A histidine sets the character of this site. It sits on a helix of the target, beside the edge of a β-strand, and it can stack against a flat ring, accept or donate a hydrogen bond, or simply be covered by a neighboring side chain. The target is a thioesterase domain-containing protein from Planctomycetota; thioesterases cleave thioester bonds. The binder is a minibinder of 66 residues. Every structure described here, and every gain, loss or tie in binding, is a computed estimate and not a laboratory measurement.

Target sequence: MAFRRDPKTPAMTTDLPQHVFRLRVRYDECDPMGLVHHSNYLRYFEIGRTEFLRSSGGRYREVEEAGLYVVVVHIDCRYRASARYDDEIDIVTRIAKITAAKIIHEYEIRRGDEVLVQATVTLAVIDKTGRLQRVPEALLT

Starting binder sequence: GNYDFSFSIDGPLFFLGDNLDKLIRAIRAAVDKGLDDEELERVPEEFEAEAKKEGIPFRLTIEVLQ

Co-folded model of the target and the binder:
Amino acid sequence: MAFRRDPKTPAMTTDLPQHVFRLRVRYDECDPMGLVHHSNYLRYFEIGRTEFLRSSGGRYREVEEAGLYVVVVHIDCRYRASARYDDEIDIVTRIAKITAAKIIHEYEIRRGDEVLVQATVTLAVIDKTGRLQRVPEALLT
Amino acid sequence: GNYDFSFSIDGPLFFLGDNLDKLIRAIRAAVDKGLDDEELERVPEEFEAEAKKEGIPFRLTIEVLQ
Repeated sequence: MAFRRDPKTPAMTTDLPQHVFRLRVRYDECDPMGLVHHSNYLRYFEIGRTEFLRSSGGRYREVEEAGLYVVVVHIDCRYRASARYDDEIDIVTRIAKITAAKIIHEYEIRRGDEVLVQATVTLAVIDKTGRLQRVPEALLT
Repeated sequence: GNYDFSFSIDGPLFFLGDNLDKLIRAIRAAVDKGLDDEELERVPEEFEAEAKKEGIPFRLTIEVLQ
């Protein structure tokens, strides 16, 4: 048996801050074959990072009320297997790195022990005029 | 299988709006049709051209995994 690991998908580590959010896949998240639409995984990532910040006492809404907006500026997404209608999945969000200008998250979507989707997402912060800003302390979890 | 693929986007995703879903569906369709690497590399061209017209830095790459 020959299985080649995709070198562009980073292995997830367990020593970085992380959060797990569990949800059940709903029918309207799926195509007619009962498989989650590929783009809907990006919405799962958004849910995961939102709940991660919430678990630390923060709120993206409060950052936005201060005139700062978190935007995705890079994504690498790997679809290894499909989630299906009525699956219970775990959205794992890990903070891989925070710099003065960017936040890098790693995501996994799991069904039990099976990894379905992996992603790395880079976030930046902009103001109302679209200009890049430093990552505010409120996002340093 | 058709779920063994990846994509990468460099650029601000918020400028795509509803086109992000359309793009990912186009990638899925191209992978499902078994398009070769040259054909897959053409999928992002129209989206990259649109971003260029708007003055937005945007690059998409697609890889079929084994």

The histidine is H38 of the target. Next to it on the same helix are S39 and L42, and the strand runs from V71 to Y79. The binder lays its own first strand, residues 5 to 10, along that target strand, with backbone hydrogen bonds from F5 to Y79, F7 to C77 and I9 to I75. Its first helix covers the target helix: I24 rests on H38, S39 and L42, while D21, R25 and R28 hydrogen-bond to S39, H37 and H38. A loop between the two places L13 and F14 against V72, I75 and V71. This starting design is the first parent sequence.

The first mutant combines two mutations, F5I on strand 1 and R28I on helix 1, and is predicted to bind more weakly than the parent sequence. In the parent sequence, F5 packs against H38 and Y79, and R28 hydrogen-bonds to H38. The model of the mutant is too uncertain to read contacts from. Isoleucine has neither an aromatic ring nor a charge, so both changes probably suit the histidine less well, but the pair cannot be separated. The parent sequence is kept.

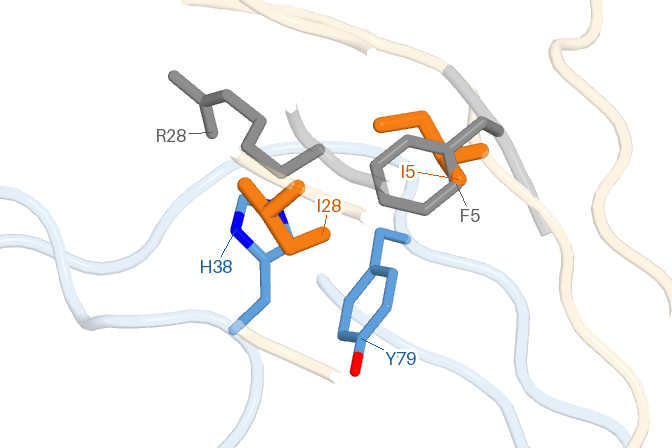
Close-up of F5I and R28I near the target's H38 and Y79, with the old side chains in gray, the new ones in orange and the target's residues in blue. The close-ups each come from a single predicted structure, whose polar contacts are dashed; the text goes by what most predictions agree on, which may be fewer bonds.

The next mutant carries D10L, at the end of strand 1, and it comes out behind in the prediction. D10 hydrogen-bonds to the target's H74. Leucine cannot form a side-chain hydrogen bond, which likely costs the design that contact, although again the mutant's pose is not dependable enough to confirm it. The parent sequence does not change.

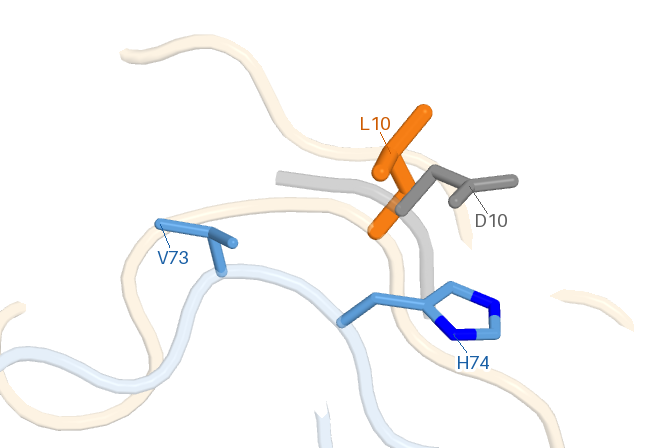
Close-up of D10L, with the target's V73 and H74.

L13Y changes the loop that follows strand 1, and predicted binding is reduced. L13 packs on V72 and I75 of the target and shares a backbone hydrogen bond with V72. Tyrosine is larger and carries a polar hydroxyl, so it may fit poorly against these aliphatic neighbors. No trustworthy pose is available to test that idea, and the parent sequence stands.

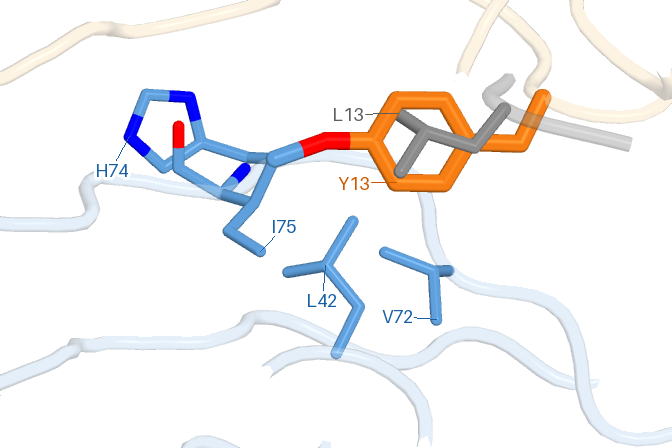
Close-up of L13Y, with the target's L42, V72, H74 and I75.

F15L lies two residues further along the same loop, and this mutant is predicted to bind more tightly than the parent sequence. Neither the phenylalanine nor the leucine has a lasting contact with the target. The one recorded difference is that nearby L13 now also packs on V73. The smaller side chain may let the loop settle differently, but the contacts do not establish this. F15L becomes part of the parent sequence.

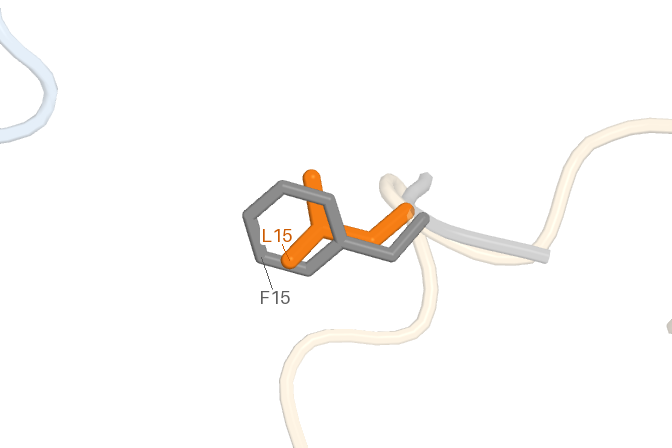
Close-up of F15L, a binder loop position with no target residue near enough to be drawn.

F7I returns to the middle of strand 1, and the mutant is inferior by the score. F7 packs on C77 and Y79 and pairs with C77 through the backbone. I7 keeps the backbone pairing and the packing on Y79 but loses the packing on C77, and neighboring S8 no longer packs on D76. A new salt bridge from the binder's D4 to the target's R78 does not make up the difference. The likely reason is that isoleucine, smaller and not aromatic, covers less of the strand. The parent sequence keeps F7.

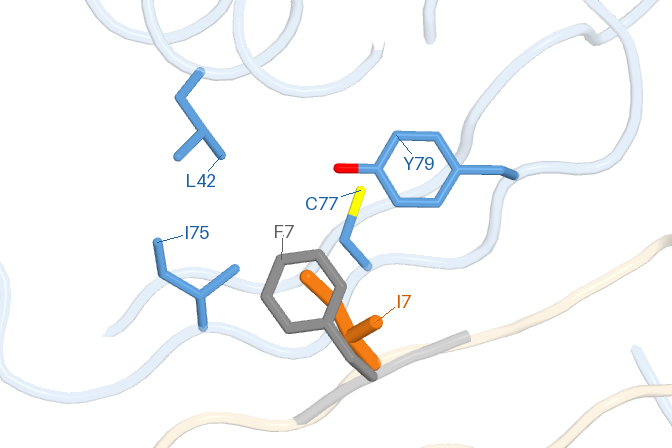
Close-up of F7I, with the target's L42, I75, C77 and Y79.

L65D sits near the binder's C-terminus, where the leucine only grazes R78 of the target. The mutant is predicted to weaken binding. An acid close to an arginine looks sensible on charge alone, yet D65 makes no steady contact with the target. Binder residue D4 does gain salt bridges with R78 and R80, so the contacts offer no explanation for the drop. L65 remains in the parent sequence.

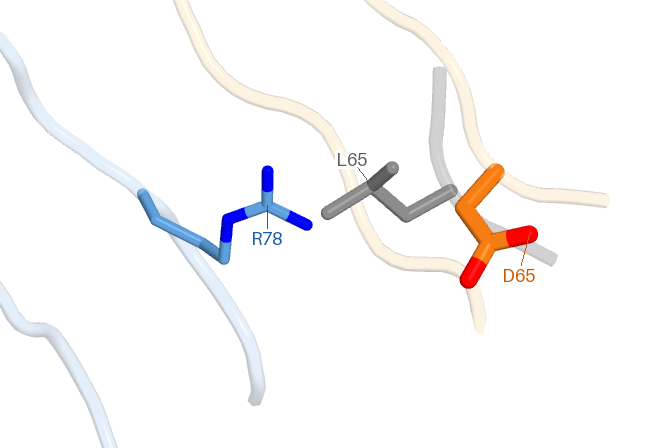
Close-up of L65D, with the target's R78.

D4P alters the loop just before strand 1, and it comes out ahead in the prediction. D4 packs on R80 of the target; P4 has only marginal contact with Y79 and R80, and I9 gives up its packing on I75. On contacts alone the mutant should look poorer. Proline is rigid, and a stiffer lead-in to the strand is one possible reason for the gain, though nothing in the interface shows it. The parent sequence now includes D4P.

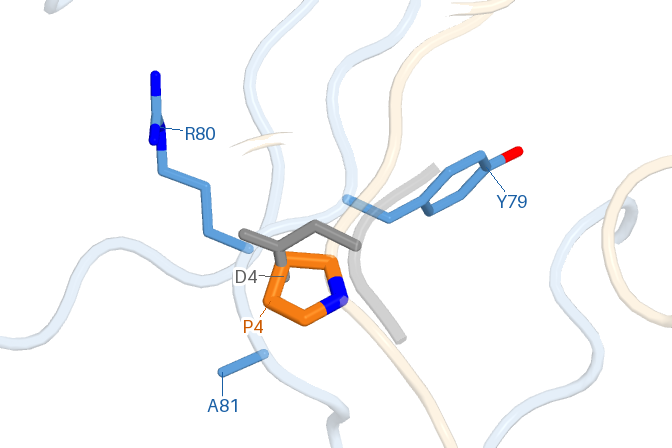
Close-up of D4P, with the target's Y79, R80 and A81.

I24S is on helix 1, facing the target helix, and predicted binding falls sharply. I24 packs on H38, S39 and L42. S24 hydrogen-bonds to S39, both to its side chain and to its backbone, but keeps packing only on S39. The whole pose shifts, L13 loses its backbone hydrogen bond with V72, and D21 loses its contacts with S39. A small polar side chain probably cannot replace the greasy surface that isoleucine offers to L42. The parent sequence holds on to I24.

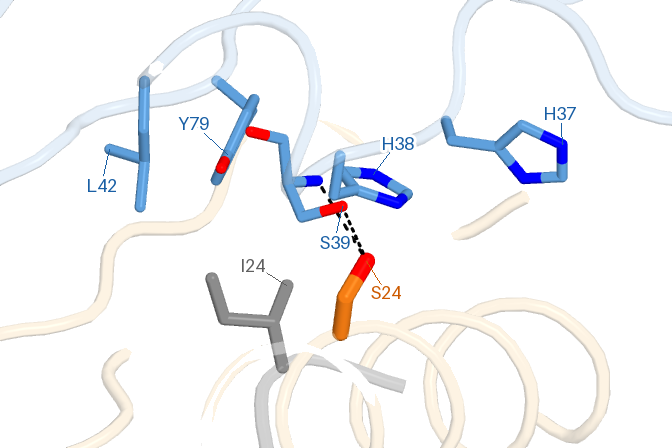
Close-up of I24S, with the target's H37, H38, S39, L42 and Y79.

S8K is on strand 1, and this mutant is predicted to bind more weakly. The side chain of S8 hydrogen-bonds to the backbone of I75, and the residue packs on D76. K8 packs on H74 and D76, but that hydrogen bond is gone and no salt bridge with D76 appears in its place. Elsewhere, F7 gains packing on I75 and R28 gains a hydrogen bond to H38, while L13 loses contacts with V72 and V73 and R28 loses a salt bridge with the target's D31. The longer side chain probably does not fit the serine's role. S8 stays in the parent sequence.

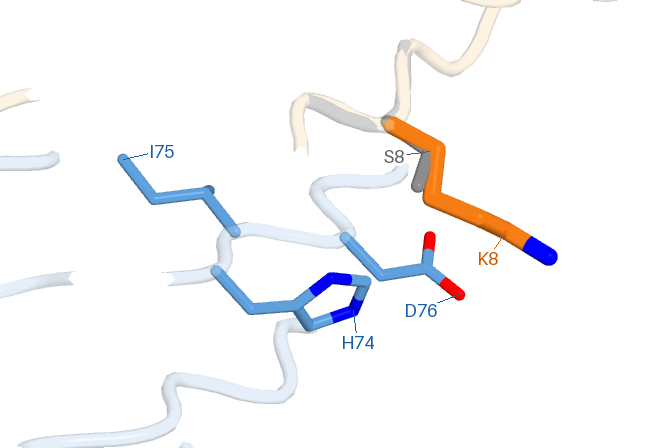
Close-up of S8K, with the target's H74, I75 and D76.

F5Y revisits the first strand position, and the mutant is superior by the score. Tyrosine keeps everything F5 does, namely the packing on H38 and Y79 and the backbone pairing with Y79, and it adds a hydrogen bond to H38. Binder residue Y3 also comes into play, packing on H38 and R80 and hydrogen-bonding to the backbone of A81. Two salt bridges are lost, R28 with D31 and E63 with R78. The added hydroxyl is the plausible benefit: an aromatic ring with a polar tip suits a histidine. F5Y is carried forward.

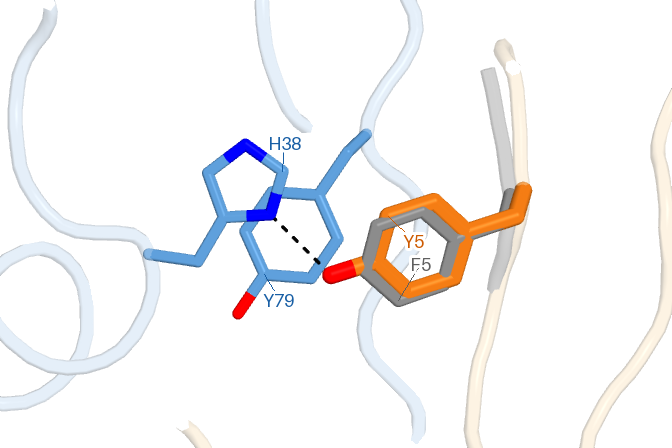
Close-up of F5Y, with the target's H38 and Y79.

L16N and R28K come together in the next mutant, which falls far behind the parent sequence in the prediction. Residue 16, in the loop before helix 1, has no steady target contact in either form. K28 still packs on H38 but lacks the arginine's hydrogen bond to it, and Y3 loses its contacts with H38, R80 and A81. Swapping a greasy residue for a polar one at 16 could disturb the binder's own fold, but this mutant cannot say which mutation does the harm. The parent sequence is unchanged.

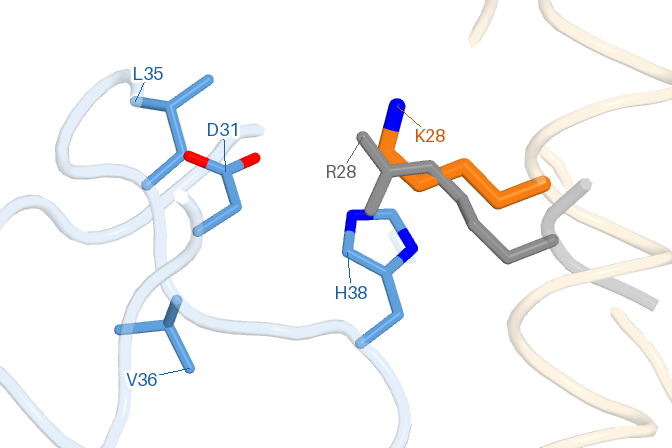
Close-up of R28K, with the target's D31, L35, V36 and H38.

R25E and R28K, both on helix 1, form another pair, and this mutant is predicted to strengthen binding. R25 hydrogen-bonds to H37 and packs on it. E25 turns to its neighbors instead: its side chain hydrogen-bonds to the backbone of H38 and S39 and to the side chain of S39, on which it also packs. K28 again packs on H38 without the hydrogen bond. Y3 now hydrogen-bonds to H38, and E63 regains its salt bridge with R78, while Y3 loses hydrogen bonds to A81 and S82 and L13 loses the one with V72. The glutamate's new bonds are the likeliest source of the gain, though the pair is untested apart. It does show that R28K is tolerable in the right company. Both mutations enter the parent sequence.

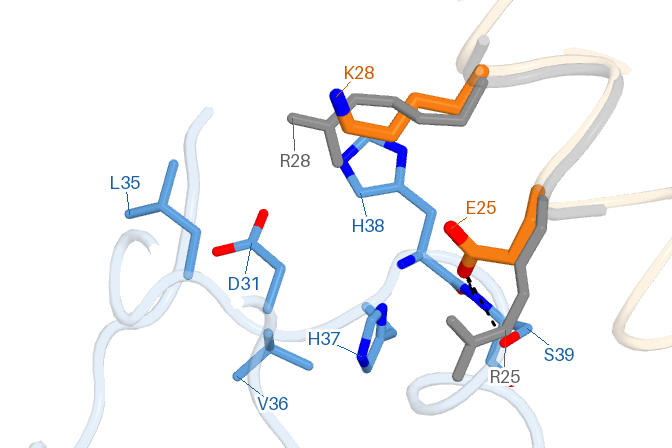
Close-up of R25E and R28K, with the target's D31, L35, V36, H37, H38 and S39.

I9V trims one carbon from a strand 1 side chain, and predicted binding is unchanged. Both residues keep the backbone hydrogen bonds to H74 and I75. V9 adds packing on I75 and L13 adds packing on V73, while Y3 leaves R80 and E63 loses its salt bridge with R78. The two side chains are alike in character, which fits the tie. The parent sequence retains I9.

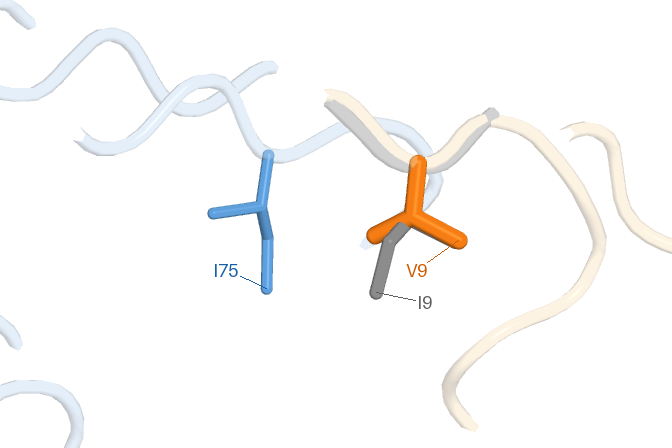
Close-up of I9V, with the target's I75.

K28E reverses the charge at a helix 1 position, and the mutant comes out behind. K28 packs on H38; E28 does too, and its side chain also hydrogen-bonds to the backbone of H38. L13 regains contacts with V72 and V73, but Y3 loses its hydrogen bond to H38 and its packing on Y79 and R80. An acid here may be unwelcome because the target's D31 is within reach of this position, as the earlier salt bridge with R28 shows. K28 remains.

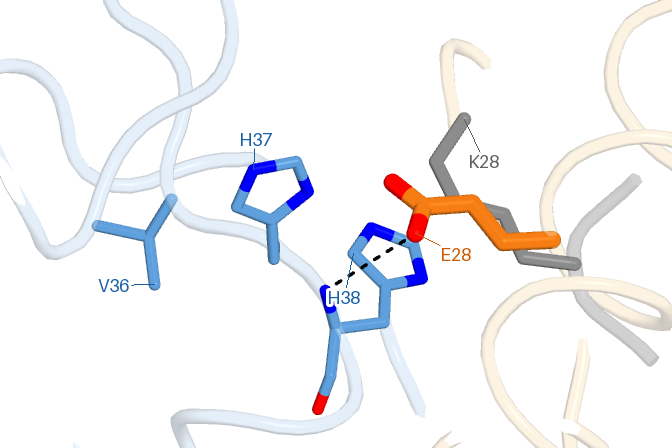
Close-up of K28E, with the target's V36, H37 and H38.

I24V makes a gentler change at the position where serine was tried, and the score is level with the parent sequence. V24 keeps its packing on H38 and S39 but no longer reaches L42. L13 gains contacts with V72 and V73, and Y3 loses its hydrogen bond to H38 and its packing on H38 and Y79. Valine is still greasy, which probably explains why so little is lost. The parent sequence keeps the isoleucine.

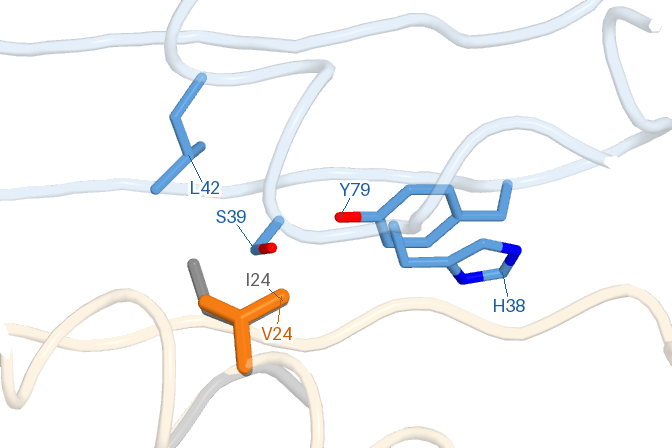
Close-up of I24V, with the target's H38, S39, L42 and Y79.

V43I is on helix 2, away from the interface, and predicted binding is reduced. Neither side chain has a steady contact with the target. The contacts that change elsewhere, gains at L13 and losses at Y3, are the same as those seen with I24V, which costs nothing, so they do not explain this result. The extra bulk may strain the binder's interior. V43 stays.

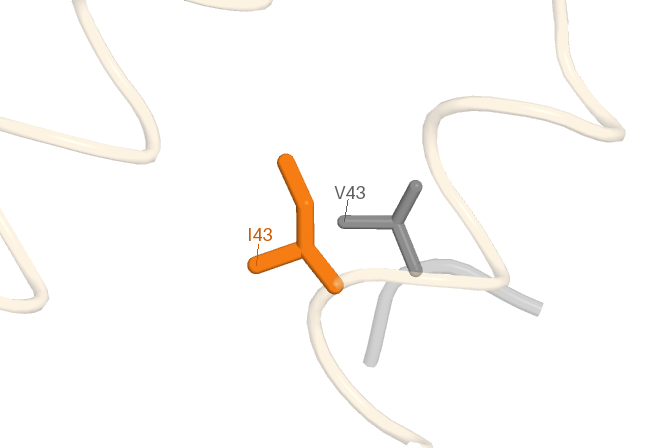
Close-up of V43I, a helix 2 position with no target residue near enough to be drawn.

I56K and L65H are made together, and the mutant is predicted to bind much more weakly than the parent sequence. Residue 56, in a loop, has no steady target contact before or after. H65 packs on R78, which L65 only grazes, while Y3 loses the same contacts as in the previous two mutants. A charge in place of a greasy residue at 56 could unsettle the fold, but the two mutations are not tested separately. The parent sequence is unchanged.

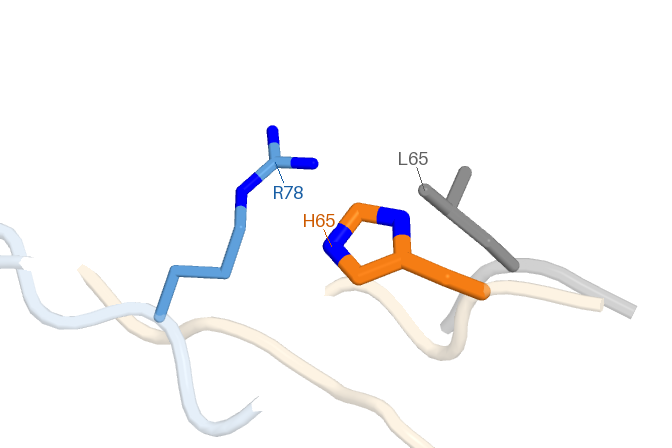
Close-up of L65H, with the target's R78.

The best design overall is therefore the parent sequence that carries D4P, F5Y, F15L, R25E and R28K, and it is predicted to bind far more tightly than the starting design.

Final binder sequence: GNYPYSFSIDGPLFLLGDNLDKLIEAIKAAVDKGLDDEELERVPEEFEAEAKKEGIPFRLTIEVLQ

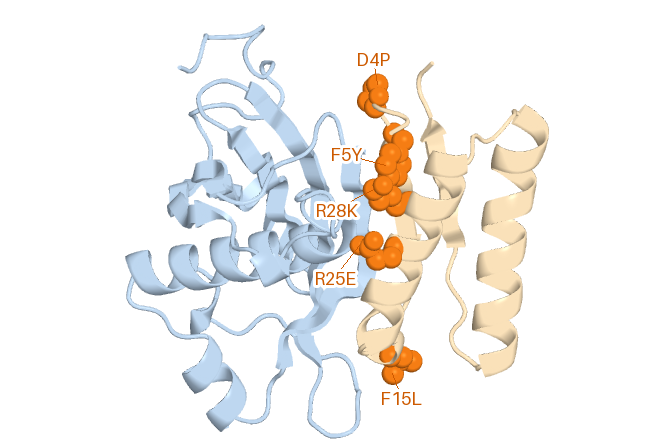
The whole final complex, with the target in pale blue, the binder in pale orange and the side chains that differ from the start as orange spheres.

Taken together, the predictions favor a binder that pairs its first strand with the target's strand and lays its first helix over H38, S39 and L42. Position 5 wants an aromatic side chain, best with a hydroxyl for H38, and Y3 adds to the hold on that histidine. Position 7 favors phenylalanine over isoleucine. Position 8 favors a small serine over lysine, and D10, which bonds to H74, is better left alone than made greasy. Positions 9 and 24 accept either isoleucine or valine, but 24 should not become serine. L13 is favored over tyrosine against V72 and I75. On the helix, a glutamate at 25 appears to suit S39, and a basic residue at 28 is preferred to an acidic one, though R25E and R28K are proven only as a pair. Near R78, E63 can offer a salt bridge, but an acid at 65 does not help. Finally, residues that never touch the target still matter: F15L improves the prediction and V43I lowers it, while polar changes at 16 and 56 appear only in mutants that fare much worse, and deserve caution.